The target was the bacterial release factor glutamine methyltransferase.

Target sequence: MKGMNEAELLFTEVLGYGRVGLYQNRHLLLDEAQSSLIASVLKRRVRGEPLPYILGKTEFMGLHFIVNRCVLIPRPETEILIETALKYVTKSPNHQITRLNILDLGTGSGCIAVSLAKFLPNTTITATDISEEAIEIARQNALINNVEINFLCSDLFNNLKLRTSRFGLIVSNPPYVRRQDLNSLQPEISYEPGIALDGGQDGMDFYRRIIRDVPDHLEEKGFLIIEIGYAQSGPIRKLFEKSGFLEIIDIVKDYNNIDRVIVARKNLR

Starting minibinder sequence: MTLEERLEDLQFSLFNYQFLYRVVRRLYRLTQRRLAEARGAGDEARARANEKNLRELPQVLPWLARKVRDNERAIREVRRAMQ

Structure prediction before any mutation:
């Protein structure tokens, strides 16, 4: 299903009609209750409220996720991060022999952590977010997708339970919007939590913190895989060079040919 | 996604927005009729409910019309790319 069709979602998710049945019944007449229901959804949509928040749910990696205004709505581009992680993990001989410890920094709805738990065997996943409300949503999403994830409220690595923890894979889609750009965002984005978007004055605050701290929390030859924003690959590459502890091994582009995901590995010595 | 798959999605989207436009237009006309009935009966609670809907529904119709036009434009663009 090409789930980007908003008009179709209004029929399938609000009214319960199947795609094929709707097309075959071109003369379908909605009763008054159905018409009033769809009209009420459309009134919210016209005001700019995103459809996933109106429905309370969205789809990501073929999985269903509960969402509300406490979490960022999973982006299609973030699926590239999952696909990249799957590719690099399944190529590693160590994954086939030992249980892989994964950390998801800034988990939001849990979409990255839950997806990795669904598609990677033999893993232990820890997911963190600074927002207790986000963690509650992510916990619900782990439950409905039948996966087990260790959730922890933390400002990145600033939690004593993480102090000595090491991971074979660390993933993140951190906030990366420049603070000055927050008030020029599309109206729909204004419904999303500011803490999920605000990357500081230059959009780089979280990248600086992650690249600084990740080497202490990666196992030998462990991977860091992060999503990046438009035109950020150059500045972020300089942060990795300054660190000296992490080597960029791949930069993956999105469907619009824009650098979107960076893969880095912990250096030997 | 192929251009053919994208065209099919846009055509389905267009069909759905045209259908929704007709649904909301019909609901608007029904609401007008019900307001007249409520006023004729002196039923002020029912009149107020229908008046609220009459103020809110007309904003939805231009939005849907815009979606129809946007889909029509996107279909033309995809068809040109397929030539």
């Amino acid at each position: 299903m090409k789930g980007m069709n908003e008009a179709e979602l209004l029929f399938t998710e609000v009214l319960g009609y199947g795609r094929v049945g709707l097309y075959q019944n071109r003369h379908l007449l909605l009763d008054e209750a159905q018409s009033s229901l769809i009209a009420s959804v459309l009134k919210r949509r016209v005001r700019g409220e995103p459809l996933p928040y109106i429905l309370g749910k969205t789809e990501f990696m073929g999985l269903h996720f509960i969402v509300n205004r406490c979490v960022l709505i999973p982006r299609p581009e973030t699926e590239i991060l999952i696909e990249t992680a799957l590719k690099y993990v399944t190529k590693s001989p160590n994954h086939q022999i030992t249980r892989l410890n994964i950390l998801d920094l800034g988990t939001g709805s849990g979409c990255i952590a839950v997806s990795l738990a669904k598609f990677l065997p033999n893993t232990t996943i820890t997911a963190t977010d600074i927002s207790e409300e986000a963690i509650e949503i992510a916990r619900q999403n782990a439950l409905i997708n039948n996966v087990e994830i260790n959730f922890l409220c933390s400002d990145l690595f600033n939690n004593l339970k993480l102090r000595t923890s090491r991971f074979g894979l660390i993933v993140s889609n951190p906030p990366y919007v420049r603070r000055q750009d927050l008030n020029s965002l599309q109206p729909e984005i204004s419904y999303e939590p500011g803490i999920a978007l605000d990357g500081g004055q230059d959009g780089m605050d979280f990248y600086r913190r992650i690249i600084r701290d990740v080497p202490d929390h990666l196992e030998e030859k462990g991977f860091l895989i992060i999503e990046i924003g438009y035109a950020q690959s150059g500045p972020i590459r300089k942060l990795f060079e300054k660190s000296g502890f992490l080597e960029i091994i791949d930069i993956v582009k999105d469907y619009n040919n824009i650098d979107r995901v960076i893969v880095a590995r912990k250096n030997l010595r | 996604m192929t251009l053919e798959e994208r065209l099919e999605d846009l055509q389905f989207s267009l069909f759905n927005y045209q259908f929704l436009y007709r649904v909301v237009r019909r609901l608007y006309r029904l609401t007008q009729r019900r307001l007249a009935e409520a006023r004729g009966a002196g039923d002020e609670a029912r009149a107020r409910a229908n008046e609220k809907n009459l103020r809110e529904l007309p904003q939805v119709l231009p939005w849907l019309a815009r979606k129809v036009r946007d889909n029509e434009r996107a279909i033309r663009e995809v068809r040109r790319a397929m030539q």

All structures and binding changes described here were predicted by computer, not measured in the lab.

The first variant, F19D in helix 1 of the binder, was predicted to leave binding about the same. The phenylalanine had rested against target F11 and L28, whereas the aspartate only grazed those residues and target R26 and H27. Binder F12 and F15 also lost some packing. The ring at position 19 thus appeared dispensable, but the starting design remained the incumbent.

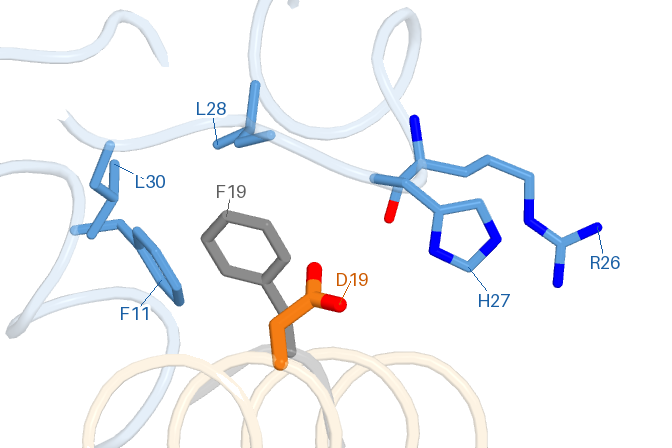
F19D is shown beside target F11, R26, H27 and L28, with the old side chain gray, the new one orange and the target's residues blue. The close-ups each come from a single predicted structure, whose polar contacts are dashed; a bond that most other predictions lack is treated as absent in the text.

L64V, in helix 2, also made little difference to predicted binding. The leucine had only brushed target L42, so the shorter valine probably gave up little by falling out of reach. Elsewhere, binder R34 traded its salt bridge with target E32 for a hydrogen bond to the backbone of target L30. The swap was not kept.

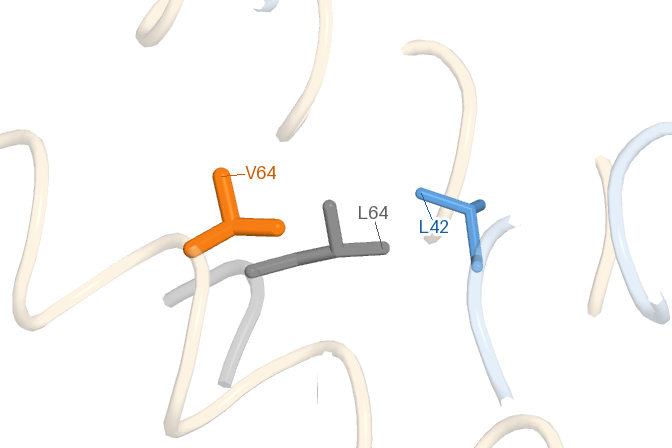
L64V is shown beside target L42.

With M1D, at the binder's N-terminus, predicted binding was essentially unchanged. Neither side chain had a lasting contact with the target. A hydrogen bond from binder Y17 to target E6 disappeared, as did a close approach between the like charges of binder K67 and target R45. M1 stayed.

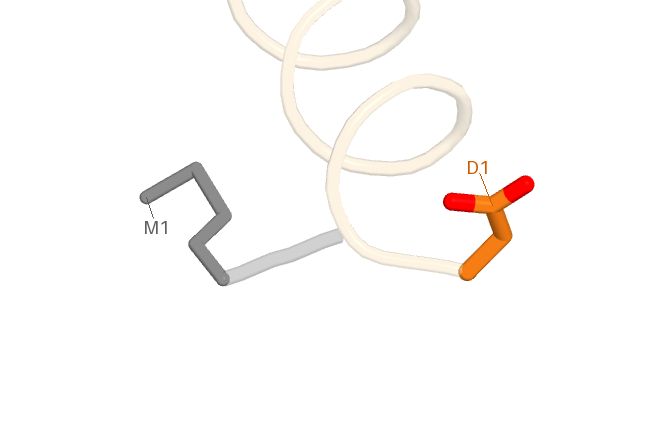
M1D is shown with the old binder laid onto the new pose and no target residue near enough to draw.

Combining E5I, F12H and F19D in helix 1 was predicted neither to boost nor to diminish binding appreciably. Position 5 stayed off the interface. F12 had lain against target E8, R19 and Y23, of which the histidine kept only Y23. The binder shifted, however, and its D19 and N16 reached target R26 through a salt bridge and a hydrogen bond, respectively. These gains may have offset the lost packing, and the incumbent stood.

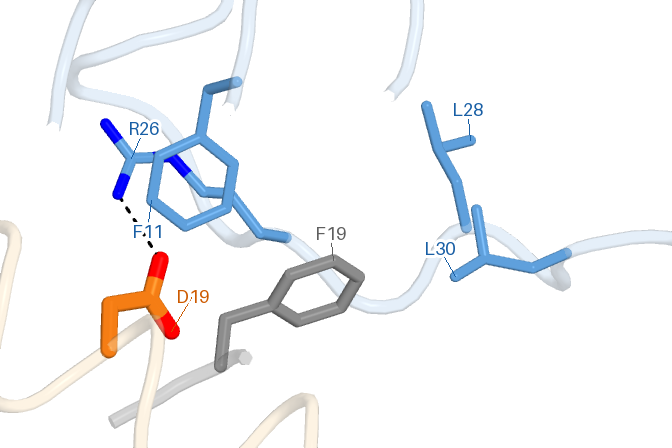
F19D is shown among target F11, R26, L28 and L30.

The helix 1 swaps S13N, N16A and F19M were together predicted to boost binding. N13 hydrogen-bonded to target N5, which the serine had merely touched. A16 kept the contact with target F11 but not A7, while M19 retained target F11 and L28 and added L22. A flexible, nonpolar methionine plausibly suited this hydrophobic patch, though no swap could be credited alone. All three entered the new incumbent.

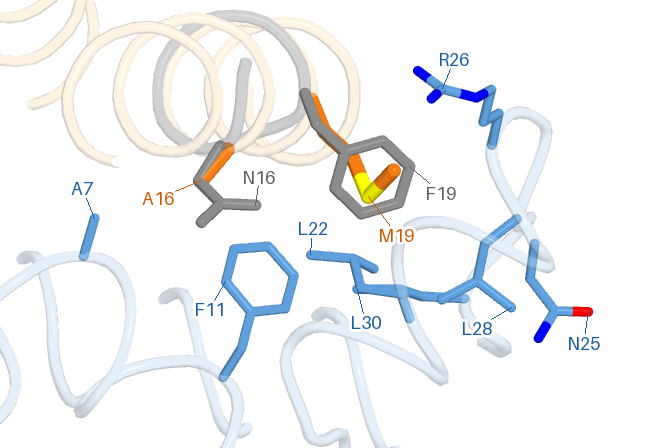
F19M and N16A are shown with target residues including A7, F11, L22 and L28.

R34K, farther along helix 1, was predicted to boost binding again. Arginine and lysine each formed a salt bridge with target E32, so the contacts did not explain the gain. K34 was carried forward.

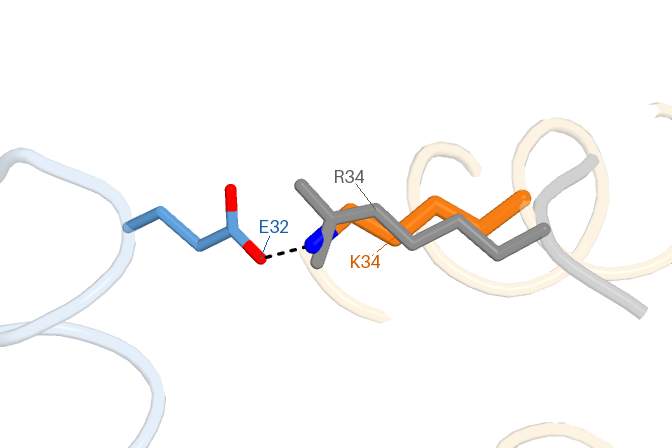
R34K is shown beside target E32.

In helix 2, W63F was predicted to diminish binding. The tryptophan had covered both target R45 and V46, while the phenylalanine reached only V46. A broad indole can lie along an arginine side chain, and the smaller ring probably could not span both neighbors. The incumbent kept W63.

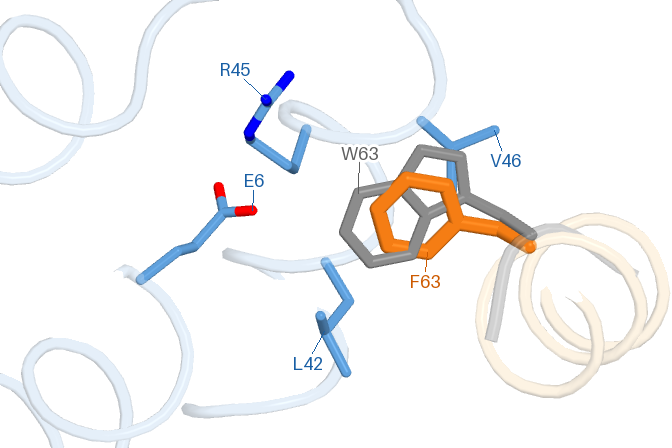
W63F is shown with target E6, L42, R45 and V46.

The variant carrying A16F was also predicted to diminish binding. The alanine had sat against target F11; the phenylalanine instead met target A7, E8 and L22, and binder F12 lost its own contacts with the latter two. The new ring seemed to compete with F12, a helical turn away, for the same surface. A16 was retained.

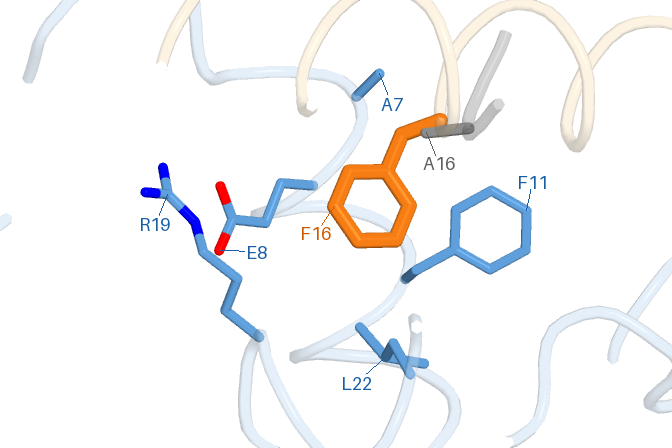
A16F is shown among target A7, E8, F11, R19 and L22.

V23W in helix 1, with N53D and E56Q in helix 2, was predicted to diminish binding sharply. V23 had nestled against target L30 and S35. The tryptophan left S35, reached target F11 and L15 and hydrogen-bonded to the backbone of target L28, while binder M19 lost target F11 and binder L30 lost target E32. The salt bridge to target K43 moved from position 56 to 53, with Q56 keeping a hydrogen bond. Crowding by the tryptophan was a plausible cause, but it was not tested alone. None of the swaps was kept.

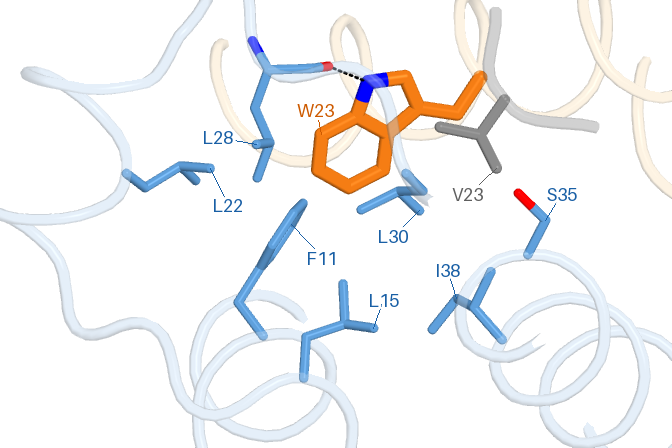
V23W is shown with target residues including F11, L15, L28, L30 and S35.

For W63K, the prediction was greatly diminished binding. The binder could no longer be placed reliably, so the lysine's contacts were unknown. Replacing the ring that covered target R45 and V46 with a positive charge may have both removed packing and repelled the arginine. The variant was dropped.

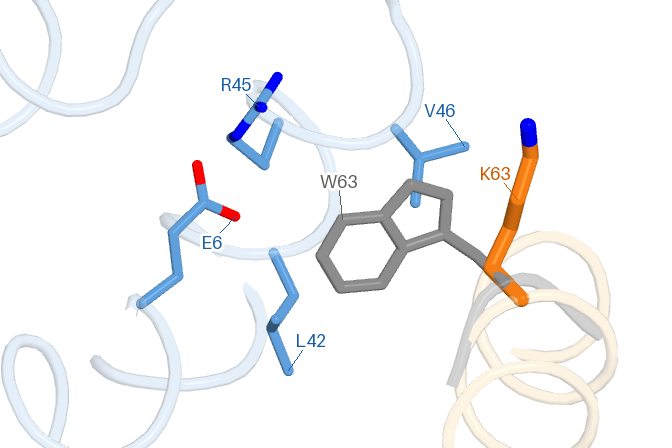
W63K is shown with target E6, L42, R45 and V46.

F12Y, F15R and R26M, all in helix 1, were jointly predicted to diminish binding. Y12 reproduced the phenylalanine's contacts with target E8, R19, L22 and Y23. R15 held on to target L22 and Y23 but lost target R26, possibly through charge repulsion. At binder position 26, methionine gave up a glancing contact with target L29 and L30. The loss could not be assigned to one swap, and the incumbent remained.

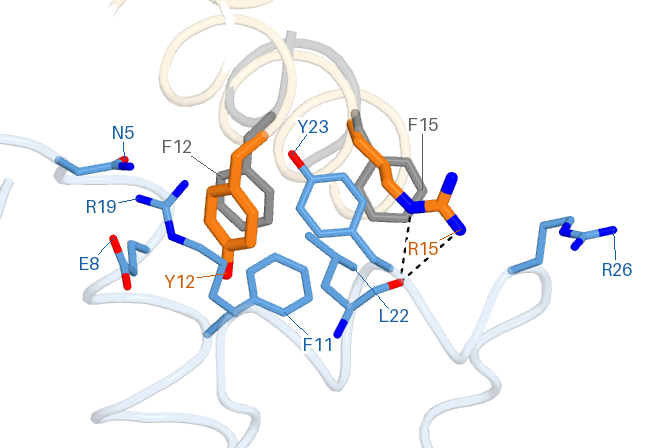
F12Y and F15R are shown with target residues including E8, R19, L22, Y23 and R26.

The binder swap L30Y was predicted to diminish binding. Like the leucine, the tyrosine leaned on target E32, and it added a hydrogen bond to that residue, but binder K34 lost its salt bridge there. The hydroxyl may have displaced a more useful charged partner, so the leucine stayed.

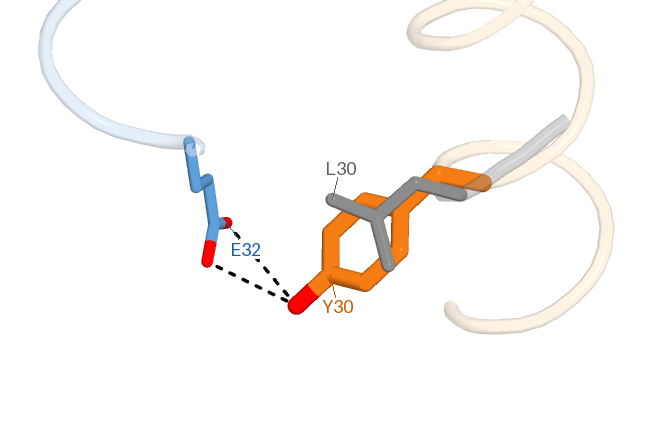
L30Y is shown beside target E32.

A variant combining D9N, F15D and R26M had diminished predicted binding. The salt bridge from D9 to target R19 became a hydrogen bond. D15 kept none of the phenylalanine's packing against target L22, Y23 and R26, and M26 again sat clear of the target. Losing either the charge pair or the aromatic cover could have mattered. These swaps were set aside.

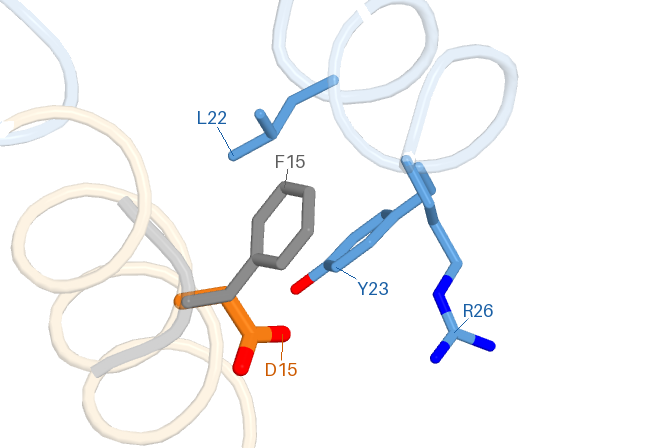
F15D is shown with target L22, Y23 and R26.

On its own, F12V was predicted to diminish binding by a wide margin. The valine touched target E8 and Y23 but not R19 or L22, and the backbone hydrogen bond with Y23 disappeared. Binder D9 also lost its salt bridge to target R19. A short, branched side chain apparently could not fill the space the ring had occupied, and F12 was kept.

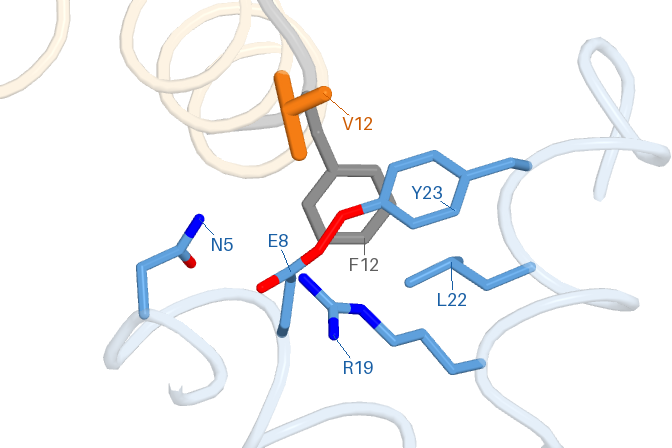
F12V is shown among target N5, E8, R19, L22 and Y23.

Together, D9Y, Y17E and W63N were predicted to diminish binding severely. No trustworthy arrangement of the complex emerged. In the incumbent, D9 had paired with target R19, Y17 had rested on target A7, and W63 had covered target R45 and V46. The other swaps at position 63 made the missing tryptophan a likely contributor, without clearing D9Y or Y17E. The incumbent was unchanged.

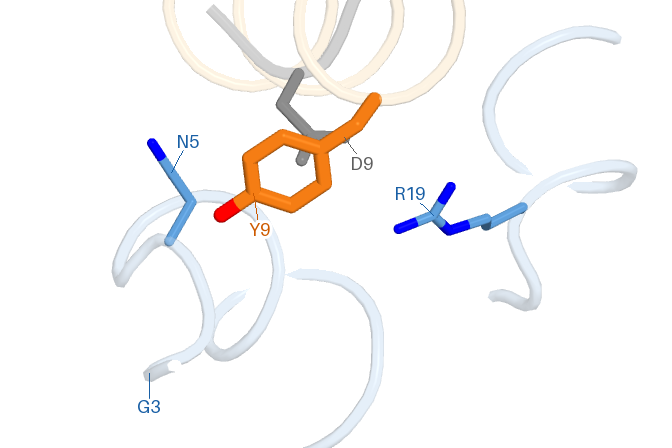
D9Y is shown with target G3, N5 and R19.

F12I was predicted to diminish binding steeply. Like valine, isoleucine kept target E8 and Y23 while losing R19, L22 and the backbone hydrogen bond. In helix 2, binder N53 and L57 also parted from target K43. Hydrophobicity alone seemed insufficient at position 12, where a flat ring probably fitted better than a β-branched chain. The swap was discarded.

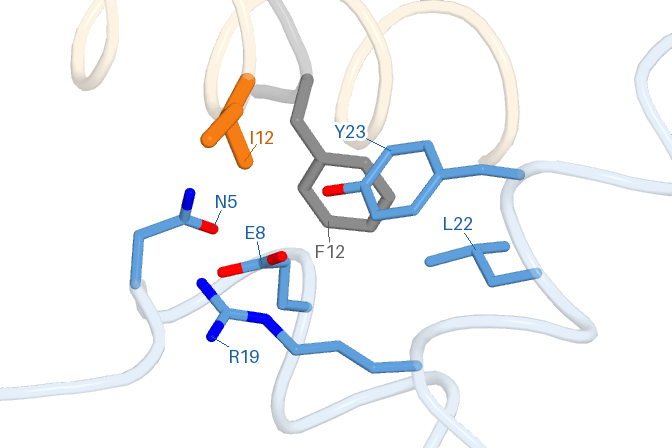
F12I is shown among target N5, E8, R19, L22 and Y23.

N71Y, in helix 2, was predicted to boost binding. The asparagine had made no persistent contact, but the longer tyrosine lay against target N5 and hydrogen-bonded to it. Binder N13 gained backbone-mediated hydrogen bonds with target G3 and N5, while F12 exchanged its packing on target E8, L22 and Y23 for V20. Holding target N5 from both helices may have outweighed those losses. This variant became the incumbent.

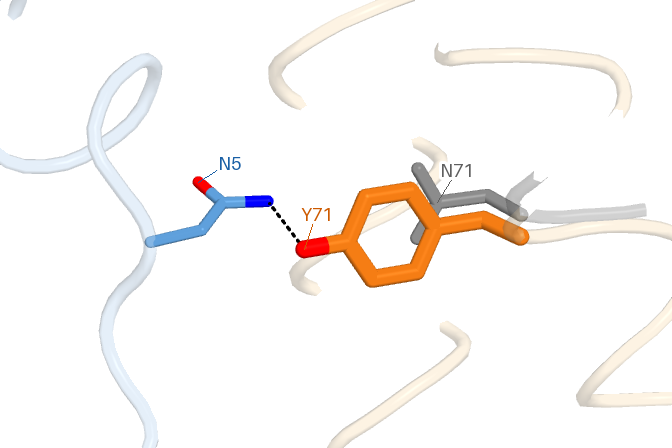
N71Y is shown beside target N5.

The best design overall carried S13N, N16A, F19M, R34K and N71Y, which together were predicted to boost binding greatly over the start, with a confidently modelled interface.

Final sequence: MTLEERLEDLQFNLFAYQMLYRVVRRLYRLTQRKLAEARGAGDEARARANEKNLRELPQVLPWLARKVRDYERAIREVRRAMQ

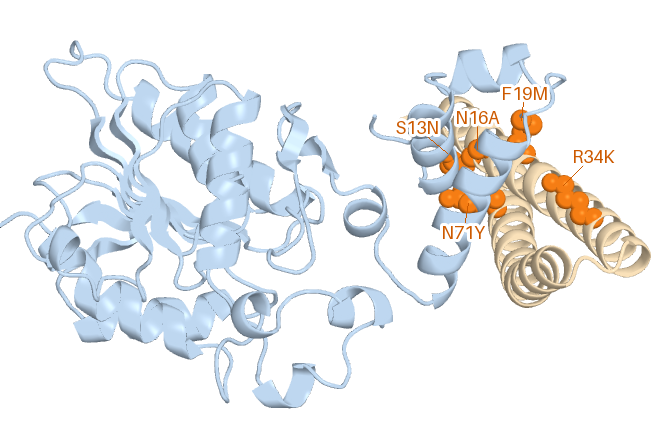
The whole final complex is shown with the target pale blue, the binder pale orange and the side chains that differ from the start as orange spheres.

Against this target, the predictions favored aromatic anchors on both helices. The clearest cases were tryptophan at binder position 63, across target R45 and V46, and a ring at position 12, near target R19. Phenylalanine served there, and histidine was tolerated in one combination with a shifted pose. F15 covered target L22, Y23 and R26, although it was only ever replaced alongside other swaps. Around target A7, F11 and I38, the favored surface was nonpolar: a small A16, then M19, L20 and a compact V23, with position 19 also tolerating aspartate.

At the polar edges, the predictions favored binder Y71 and N13 around target N5, and K34 opposite target E32, while binder D9 and E56 kept their salt bridges to target R19 and K43. They argued against valine or isoleucine at position 12, a bulky ring at 16, tyrosine at 30, and a smaller or positively charged residue at 63. Less certainly, they disfavored charge at 15 and tryptophan at 23. Added bulk was predicted to help where it reached the target from an unused position, but not where it cost contacts within the already engaged face of helix 1 from positions 16 or 30.